The target is a quinolone resistance protein from Listeria, and the sequence used here may be one domain of it.

Target sequence: MIDHSRFQNTYFENRFYPRIELSDVSFEKSDLSNLTLYSSSVHRVTFSDCKLTGIDFSETVFQNVTFQNCRLNLAGFNFSRFKSVAFTDCDLSGAEFDGTEFKQFMFTRCNLDECLFANTSLLGLDFTDSTFNKITATVPALKGLKVNREQALSLSTILGIIIEE

The site lies at the N-terminal end of the chain. It is built around a short strand, Ser5 to Gln8, flanked by loop residues from Met1 to His4 and from Asn9 to Tyr17, with Ile20 and Asp24 nearby. Its chemistry is mixed. Arg6 carries a positive charge, Asp3 and Glu13 carry negative ones, and Ile2, Phe7, Tyr11, Phe12, Tyr17 and Ile20 offer greasy or aromatic surface.

The binder is a minibinder of 76 residues.

Starting design: MSRPPRITLTRDPDGNPVIIVDVPDEDDPDALEEVLVAFIDPDGFVVIQYLTDDPDDALSLDEMAEIKAMLREAAA

Here is the predicted structure of the unmutated complex.
């Protein structure tokens, strides 16, 4: 368990910390790339200006968590649960959200290109402030997702629609 | 850490505890390089701030827990 701590310019030497508990923690300008944190619990945590490339957060519970200005490309969030979580100004390209649950959740100005949203619900989420060329999603995941016109056109290819320019 | 650390408890001008961690310099084993500073901020959080970006200077979880305990004892 790690609690009541602020990590600045940090990184962890050991890359295998499954089932860790983080409570009242901040990471600033820290490198947590390729860290294995599956089946963990993350409560009241802030990640600011961090490199989290390839981090494994599968099967993790997040509550009251913010990621601000972070590199999360190729991050794994499969089978995780999010409550009161925000990603702002983050690079999430290639991140995976298979089997996830979202409550009180938002992306703001994020790169979502090549993200996977299978077996989940994006109901009530808003991608209009974010960017992507292509995402992979199951059709049921898209119900109720707010997008702009260009994004809607891009998403139509999930249905097998061919776009001719 | 791959290099043996020296952990020193000191105090700032206001009497607040500060931990400095040094390791042997890579090019001169008789010299020390400061690699991190740890202290308690005004909100009561333990701050761990690395001064280098060398992954060989990273502390283990056990070393971090030891530093936190030292700071809290010194602040009590």
């Amino acid at each position: 368990m790690i609690d009541h701590s602020r990590f600045q310019n940090t990184y962890f030497e050991n890359r295998f910390y499954p089932r860790i508990e983080l409570s009242d923690v901040s990471f600033e300008k820290s490198d947590l790339s390729n860290l294995t944190l599956y089946s963990s619990s993350v409560h009241r945590v802030t990640f600011s200006d961090c490199k989290l490339t390839g981090i494994d957060f599968s099967e993790t519970v997040f509550q009251n968590v913010t990621f601000q200005n972070c590199r999360l490309n190729l991050a794994g969030f499969n089978f995780s649960r999010f409550k009161s979580v925000a990603f702002t100004d983050c690079d999430l390209s290639g991140a995976e959200f298979d089997g996830t649950e979202f409550k009180q959740f938002m992306f703001t100005r994020c790169n979502l290109d090549e993200c996977l949203f299978a077996n989940t619900s994006l109901l009530g989420l808003d991608f209009t402030d974010s960017t992507f060329n292509k995402i992979t999603a199951t059709v049921p995941a898209l119900k109720g997702l707010k997008v702009n016109r260009e994004q809607a056109l891009s998403l139509s290819t999930i249905l097998g629609i061919i776009i001719e320019e | 850490m791959s290099r043996p650390p020296r952990i020193t408890l000191t105090r700032d001008p206001d009497g607040n505890p500060v931990i400095i961690v040094d390791v042997p310099d890579e090019d001169d084993p008789d010299a020390l390089e400061e690699v991190l500073v740890a202290f308690i901020d005004p909100d009561g959080f333990v701050v761990i701030q690395y001064l280098t970006d060398d992954p060989d200077d990273a502390l283990s979880l056990d070393e971090m827990a030891e530093i936190k305990a030292m700071l809290r004892e010194a602040a009590a």

In the starting model, binder strand 4 runs alongside the target strand, and Val46, Ile48 and Tyr50 form backbone hydrogen bonds with His4, Arg6 and Gln8. Binder residues Asp41 and Asp43 form salt bridges with target Arg6, while Phe45 covers His4, Ser5, Arg6 and Asp24. The binder's helix adds Leu61 against Ile2 and Tyr17, Met64 against Phe12, and Lys68 in a salt bridge with Asp3. Every structure and every verdict on binding below comes from computation, not from experiment, so whether any of these designs really binds is unknown.

The first step is M64Y, on the binder's helix. The mutation is predicted to be strongly beneficial, and it is carried forward. Met64 touches only target Phe12. Tyr64 instead lies against Ile2, Ser5 and Phe7, and its side chain hydrogen-bonds to Ser5 and to the backbone of Asp3. A likely reason is that tyrosine joins an aromatic ring to a polar hydroxyl, which suits a patch where greasy and polar groups sit side by side. Two smaller contacts disappear, Val47 with Gln8 and the hydrogen bond from Lys68 to Ser5.

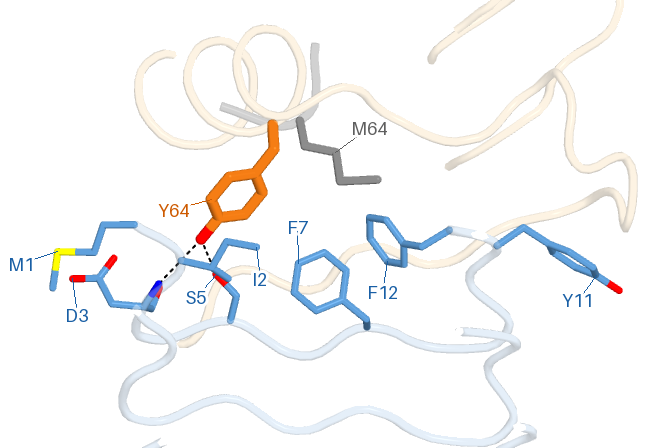
Close-up of M64Y, with the old side chain in gray, the new one in orange and target residues, including Ile2, Asp3, Ser5, Phe7 and Phe12, in blue. Throughout, dashed lines are the polar contacts of just the one model drawn; the text goes by what most predictions agree on, which may be fewer bonds.

The second step, Y64S, returns to the same helix position. Predicted affinity falls sharply, and Tyr64 stays. The model no longer places the binder reliably on the target, so the contacts of Ser64 cannot be read. Serine keeps a hydroxyl but has no ring, and the loss of that greasy surface against Ile2 and Phe7 probably matters.

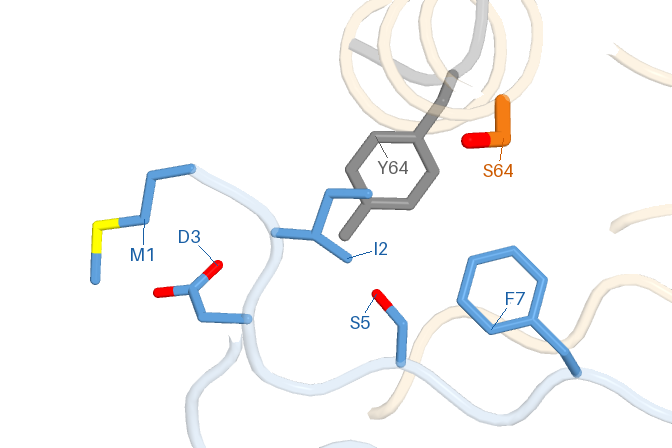
Close-up of Y64S beside target residues Ile2, Asp3, Ser5 and Phe7.

The next step combines F45L and I48P, both on strand 4, with P55A in the loop that follows. The triple mutant F45L/I48P/P55A underperforms in silico by a wide margin, and the best design so far is unchanged. Before the change, Phe45 covers His4, Ser5, Arg6 and Asp24, Ile48 shares backbone hydrogen bonds with Arg6 and Gln8 while touching Phe7, and Pro55 only grazes Tyr11 and Glu13. Afterwards no dependable interface is predicted. Proline has no backbone NH to offer a neighboring strand, so I48P is a plausible culprit, but the step does not separate the three mutations.

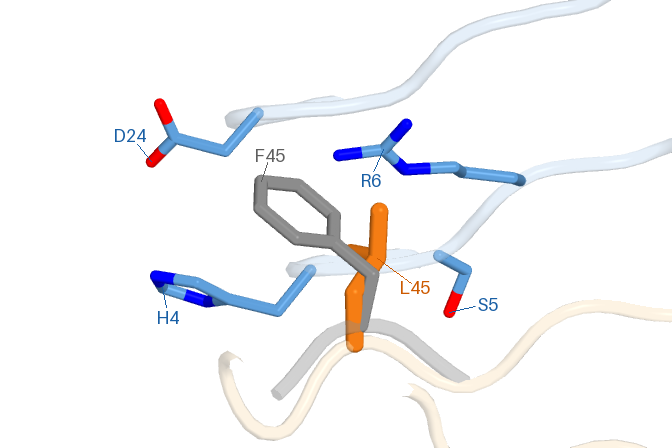
Close-up of F45L, laid onto the earlier design's pose, near target residues His4, Ser5, Arg6 and Asp24.

Position 64 comes up again with Y64W, which exchanges one aromatic side chain for another. The mutation is predicted to be strongly deleterious and is dropped. Tyr64's contacts with Ile2, Ser5 and Phe7, and its hydrogen bonds to Ser5 and the Asp3 backbone, have no readable counterpart, because the variant's placement is not trustworthy. Tryptophan is aromatic too, but it is larger and lacks the hydroxyl, which suggests that a ring alone is not enough here.

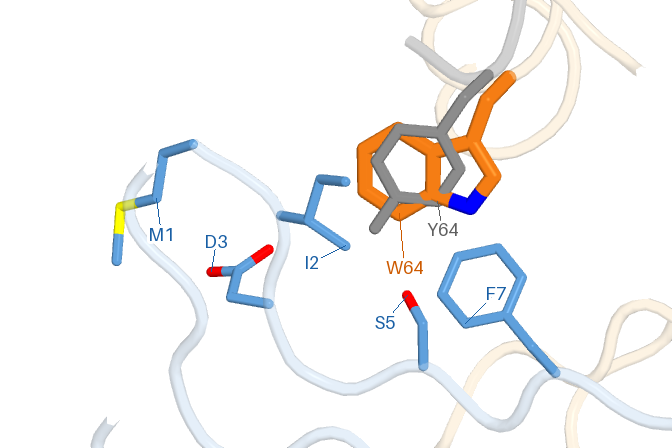
Close-up of Y64W beside target residues Ile2, Asp3, Ser5 and Phe7.

The following step, D53F/D56Q, changes two loop residues beyond strand 4. The pair outperforms the best design so far in silico, and both mutations are kept. Residue 53 rests against target Tyr11 as either aspartate or phenylalanine, and residue 56 has no lasting contact in either form. Around them, Ile48 gains a backbone hydrogen bond to Thr10, Tyr50 reaches Tyr11 and Leu59 reaches Thr10, while Tyr50 loses its backbone hydrogen bond to Asn9. Phenylalanine may suit the aromatic Tyr11 better than a charged side chain does, though the contacts do not settle it, and the two mutations are not tested apart.

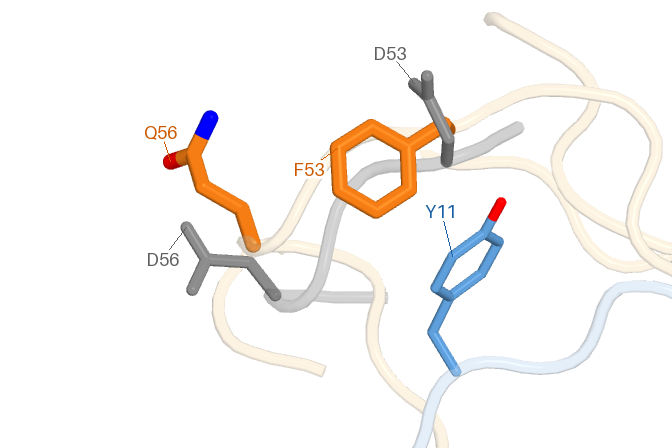
Close-up of D53F/D56Q near target residue Tyr11.

A58F places a large aromatic side chain in the loop just before the helix. The predicted effect is strongly negative, and Ala58 is retained. The small alanine sits against Tyr11, Phe12 and Glu13, whereas the phenylalanine variant has no reliable predicted pose. The added bulk may fit poorly in this particular version of the binder, which has Phe45, Tyr50 and Phe53 around the same interface.

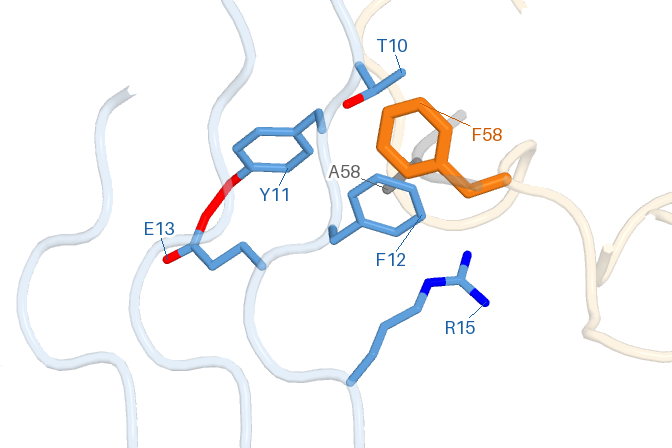
Close-up of A58F among target residues Thr10, Tyr11, Phe12, Glu13 and Arg15.

The next step is another triple, F45Y/Y50M/F53D, with two mutations on strand 4 and one in the loop, where aspartate returns to position 53. Predicted affinity rises, and all three are carried forward. Tyr45 keeps Phe45's contacts with His4, Ser5 and Arg6. Met50 keeps the backbone pairing with Gln8, adds a backbone hydrogen bond to Asn9, and still touches Thr10 and Tyr11, though its packing against Asn9 is lost. Asp53 remains against Tyr11. Nearby, Leu61 gains Phe12 as Leu59 gives it up. The contacts change little and do not show which mutation is responsible.

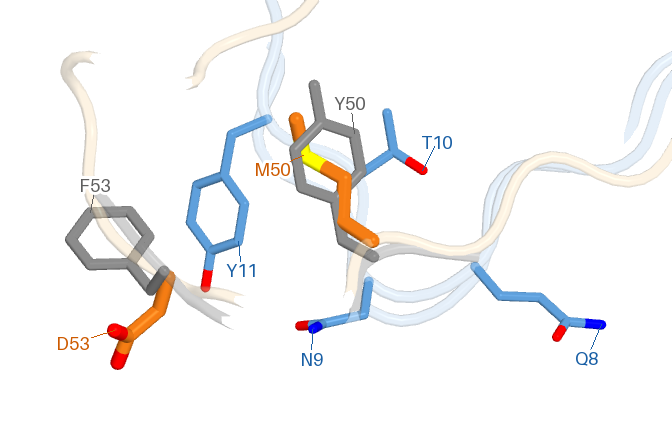
Close-up of Y50M/F53D near target residues Gln8, Asn9, Thr10 and Tyr11.

Y64T then tries a small side chain that still carries a hydroxyl. It is predicted to be strongly deleterious, and Tyr64 remains. This time the contacts can be read: Thr64 reaches only Phe7, losing Ile2, Ser5 and both of tyrosine's hydrogen bonds. Lys68 now hydrogen-bonds to the Asp3 backbone but no longer to that of Met1, Arg72 loses its own hydrogen bond to the Asp3 backbone, and Val46 moves off Ser5. Threonine is probably too small to cover what tyrosine covers.

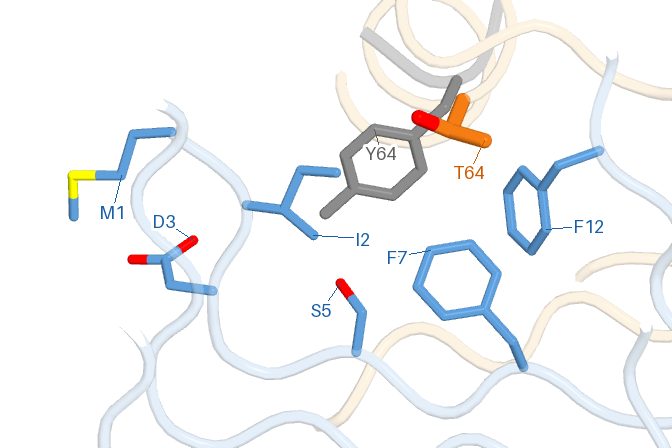
Close-up of Y64T beside target residues Ile2, Asp3, Ser5, Phe7 and Phe12.

I48T/R72E pairs a mutation in the middle of strand 4 with one far along the helix. The double mutant underperforms in silico, and neither change is kept. Thr48 preserves the backbone pairing with Arg6 and Gln8 and the contact with Phe7, and adds a hydrogen bond to Thr10. Position 72 changes more: Arg72 has a salt bridge with Asp3 and a hydrogen bond to its backbone, and Glu72 has no steady contact. Tyr64's hydrogen bond to the Asp3 backbone disappears as well. Glutamate has the same charge as Asp3, which may account for the fall, although the pair is never split.

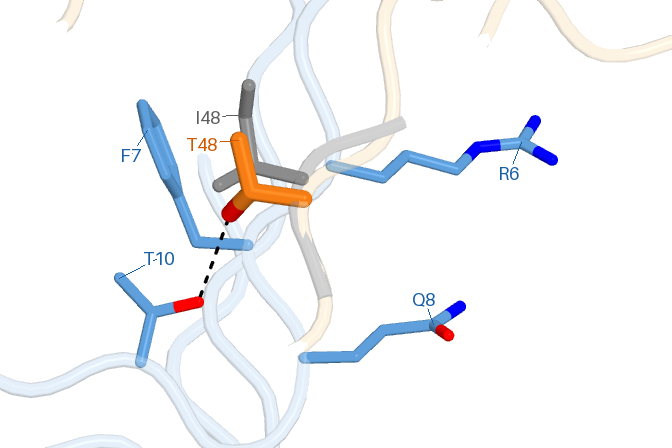
Close-up of I48T near target residues Arg6, Phe7, Gln8 and Thr10.

Y45L/Y64D replaces two tyrosines, one on strand 4 and one on the helix. Predicted affinity drops by a large amount, and both tyrosines stay. Tyr45 covers His4, Ser5 and Arg6, and Tyr64 makes its usual contacts with Ile2, Asp3, Ser5 and Phe7; the variant shows no dependable pose in which to look for replacements. Aspartate would bring a negative charge close to Asp3 and greasy Ile2, a likely disadvantage, but the share due to Leu45 is unknown.

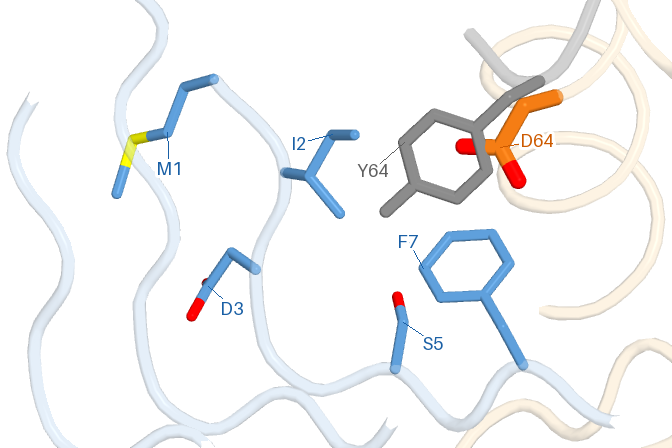
Close-up of Y64D beside target residues Ile2, Asp3, Ser5 and Phe7.

D41E/D43A alters the two aspartates that face target Arg6, lengthening the first and removing the charge of the second. The predicted effect is strongly negative, and the aspartates are retained. Each forms a salt bridge with Arg6 in the best design so far, and the variant has no pose reliable enough to show what survives. Alanine cannot form a salt bridge, so weaker charge pairing with Arg6 is a reasonable inference, with the part played by Glu41 left open.

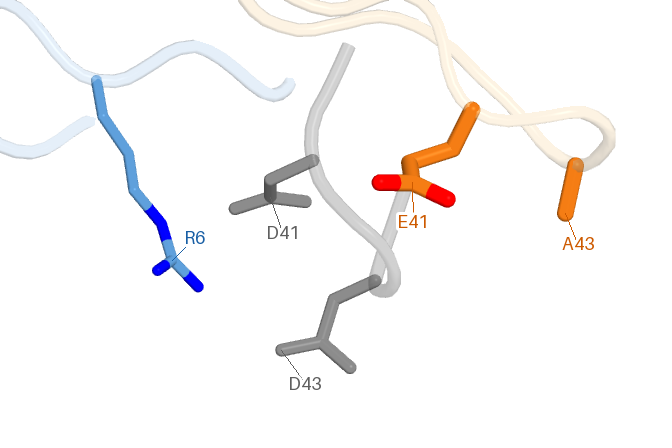
Close-up of D41E/D43A, laid onto the earlier design's pose, near target residue Arg6.

The next step, D43M/L59F/R72Y, touches three separate parts of the interface. The combination is predicted to be deleterious, and none of it is kept. Met43 and Tyr72 make no steady contact, so the salt bridges of Asp43 with Arg6 and of Arg72 with Asp3 are both gone. Phe59, in contrast, keeps Leu59's backbone hydrogen bonds with Tyr11 and Glu13 and its contact with Thr10, and adds Phe12. The loss of two charged partners is the likelier explanation, but the three mutations are not separated.

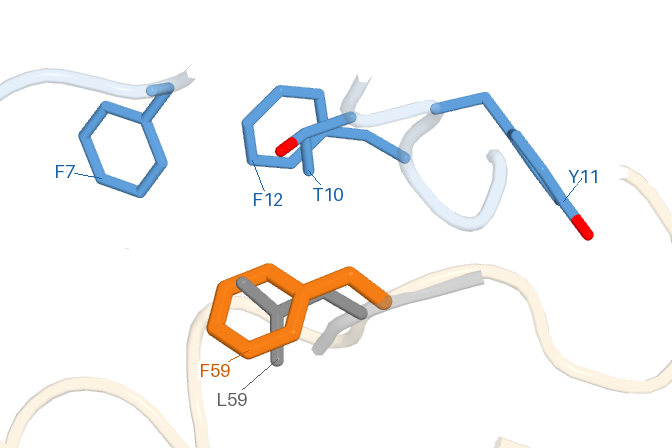
Close-up of L59F near target residues Phe7, Thr10, Tyr11 and Phe12.

A58F now returns, in a background that has Tyr45, Met50 and Asp53. Here the mutation is predicted to be neutral, and the best design so far keeps Ala58. Phe58 touches the same target residues as alanine, Tyr11, Phe12 and Glu13. Small gains, such as a hydrogen bond from Asp53 to Asn9, accompany small losses, such as Leu61's contact with Phe12. Taken with the earlier failure of the same mutation, this suggests that tolerance for bulk at position 58 depends on the residues around it.

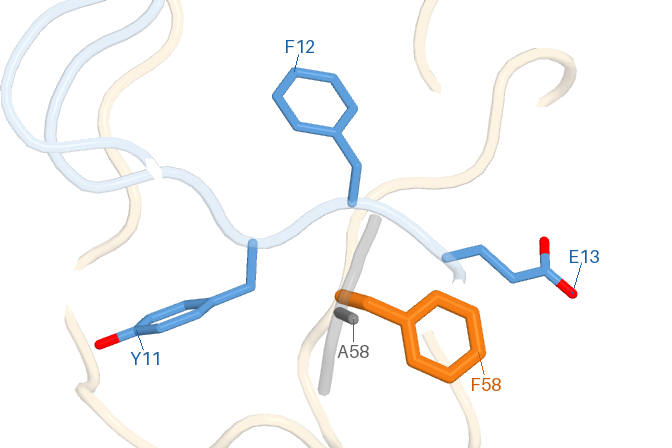
Close-up of A58F in the later background, near target residues Tyr11, Phe12 and Glu13.

I48V/L59I/Y64L exchanges three side chains for greasy ones of similar or smaller size. The triple mutant falls far behind in silico and is dropped. Val48 keeps the strand pairing and the contact with Phe7, and Ile59 keeps its backbone hydrogen bonds while trading Thr10 for Phe12. Leu64 retains only Phe7, without tyrosine's contacts to Ile2 and Ser5 or its hydrogen bonds. Leucine is greasy but has neither ring nor hydroxyl, so Y64L is the likeliest cause, as an inference from a combined step.

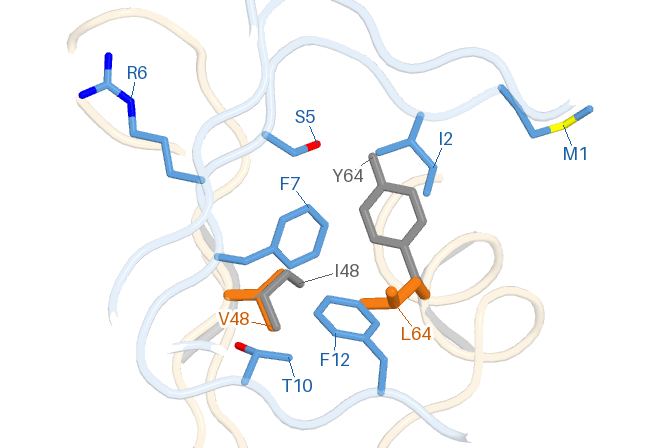
Close-up of I48V/Y64L near target residues Ile2, Ser5, Arg6, Phe7, Thr10 and Phe12.

Y45D/A58L puts a negative charge on strand 4 and a larger greasy side chain in the loop. Predicted affinity falls steeply, and neither mutation is carried forward. Leu58 holds on to Tyr11, Phe12 and Glu13. Asp45 keeps only His4, losing Ser5 and Arg6, and the salt bridge between Asp43 and Arg6 goes too. The smaller, non-aromatic aspartate probably covers this patch poorly, but the step cannot assign the whole loss to it.

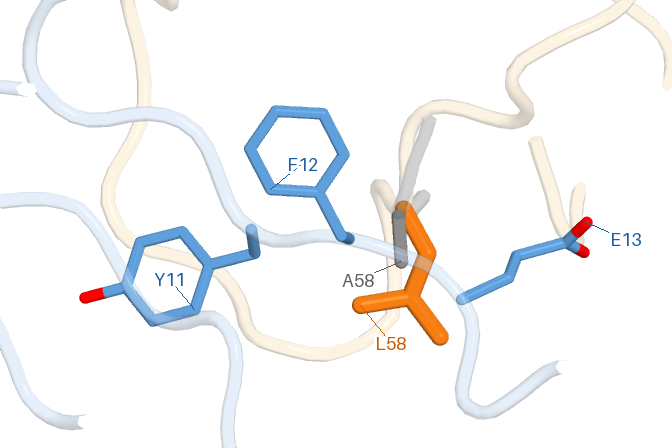
Close-up of A58L near target residues Tyr11, Phe12 and Glu13.

S2H lies in the loose N-terminal stretch of the binder. The predicted effect is neutral, and Ser2 stays. Serine brushes Glu13 at most, and histidine has no steady contact with the target, so there is little here for a side chain to improve or spoil.

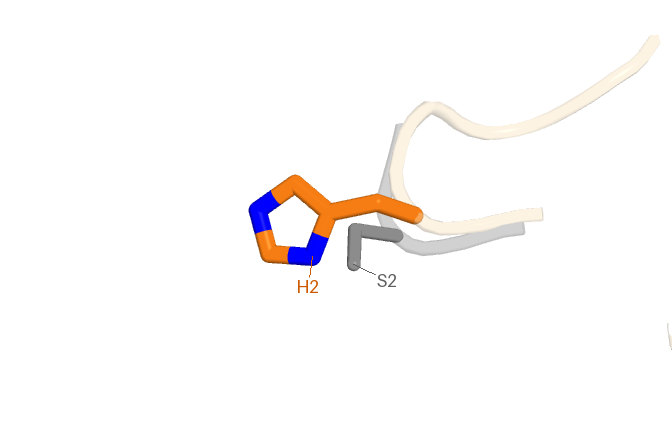
Close-up of S2H, where no target residue is close enough to be drawn.

Y45E tests an acidic side chain at position 45 by itself. It is predicted to be deleterious, and Tyr45 is retained. Glu45 touches His4 but not Ser5 or Arg6, and Asp43 again loses its salt bridge with Arg6. A negative charge near Arg6 might seem helpful, yet it apparently does not make up for the lost aromatic cover.

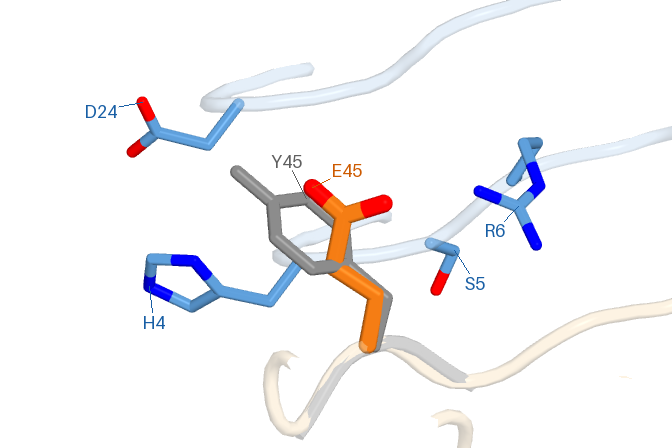
Close-up of Y45E near target residues His4, Ser5, Arg6 and Asp24.

The last step, Q49R/L59S, joins a strand 4 mutation to one in the loop before the helix. It is predicted to be strongly deleterious, and both original residues stay. Gln49 hydrogen-bonds to target Gln8, and Leu59 touches Thr10 while sharing backbone hydrogen bonds with Tyr11 and Glu13. The variant is not placed with any certainty. Serine gives up leucine's greasy surface, which may contribute, but the effect of Arg49 cannot be told apart from it.

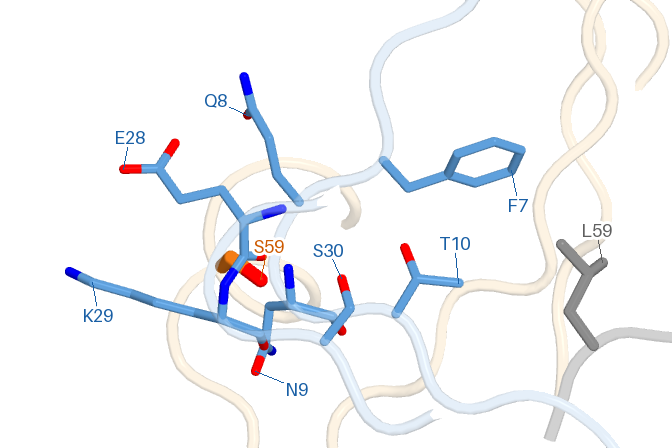
Close-up of L59S, laid onto the earlier design's pose, near target residues including Phe7, Gln8, Asn9, Thr10 and Tyr11's neighboring loop.

The best design overall is therefore the one reached with F45Y/Y50M/F53D. It differs from the start by F45Y, Y50M, D56Q and M64Y, and its predicted affinity is far higher.

Final design: MSRPPRITLTRDPDGNPVIIVDVPDEDDPDALEEVLVAFIDPDGYVVIQMLTDDPQDALSLDEYAEIKAMLREAAA

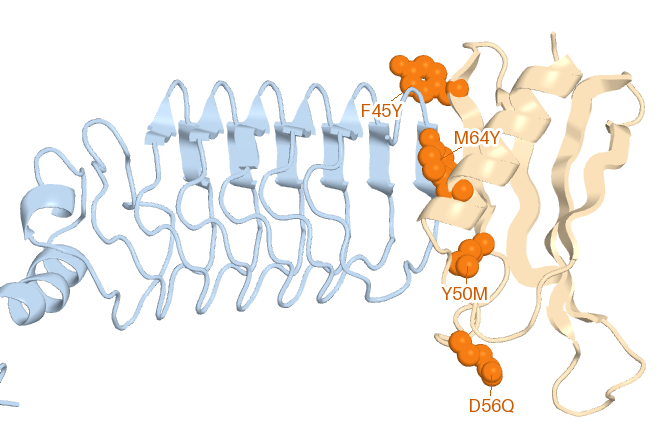
The whole final complex, with the target in pale blue, the binder in pale orange and the side chains that differ from the start as orange spheres.

What this target wants from a binder, as far as the predictions go, is first a strand that pairs with His4 to Gln8. Binder residues 46, 48 and 50 supply that backbone pairing; valine or threonine at 48 preserves it, while proline appears only in a combination that fails badly. The clearest side-chain preference is tyrosine at 64. Serine, threonine and tryptophan each lower predicted affinity sharply on their own, and aspartate and leucine appear only in failing combinations, so the predictions favor a ring and a hydroxyl together. At 45 they favor an aromatic residue over glutamate, with tyrosine arriving in a successful group and never compared alone with phenylalanine.

Charge should complement the target: acidic residues at 41 and 43 facing Arg6, and basic ones at 68 and 72 facing Asp3. Losing the charge at 43 or 72 occurs only in combinations that score worse, so this advice is sound chemistry with incomplete proof, and Lys68 is never varied. Leu59 and Leu61 provide greasy contact near Tyr11, Phe12 and Tyr17, though changes at 59 are never isolated and 61 is never changed. Position 58 is safest small, since phenylalanine there is harmful in one background and neutral in another. Position 53 accepts aspartate or phenylalanine within improving groups, and position 2 hardly matters. The main things to avoid are trimming Tyr64, putting an acid at 45, and placing a negative charge beside Asp3.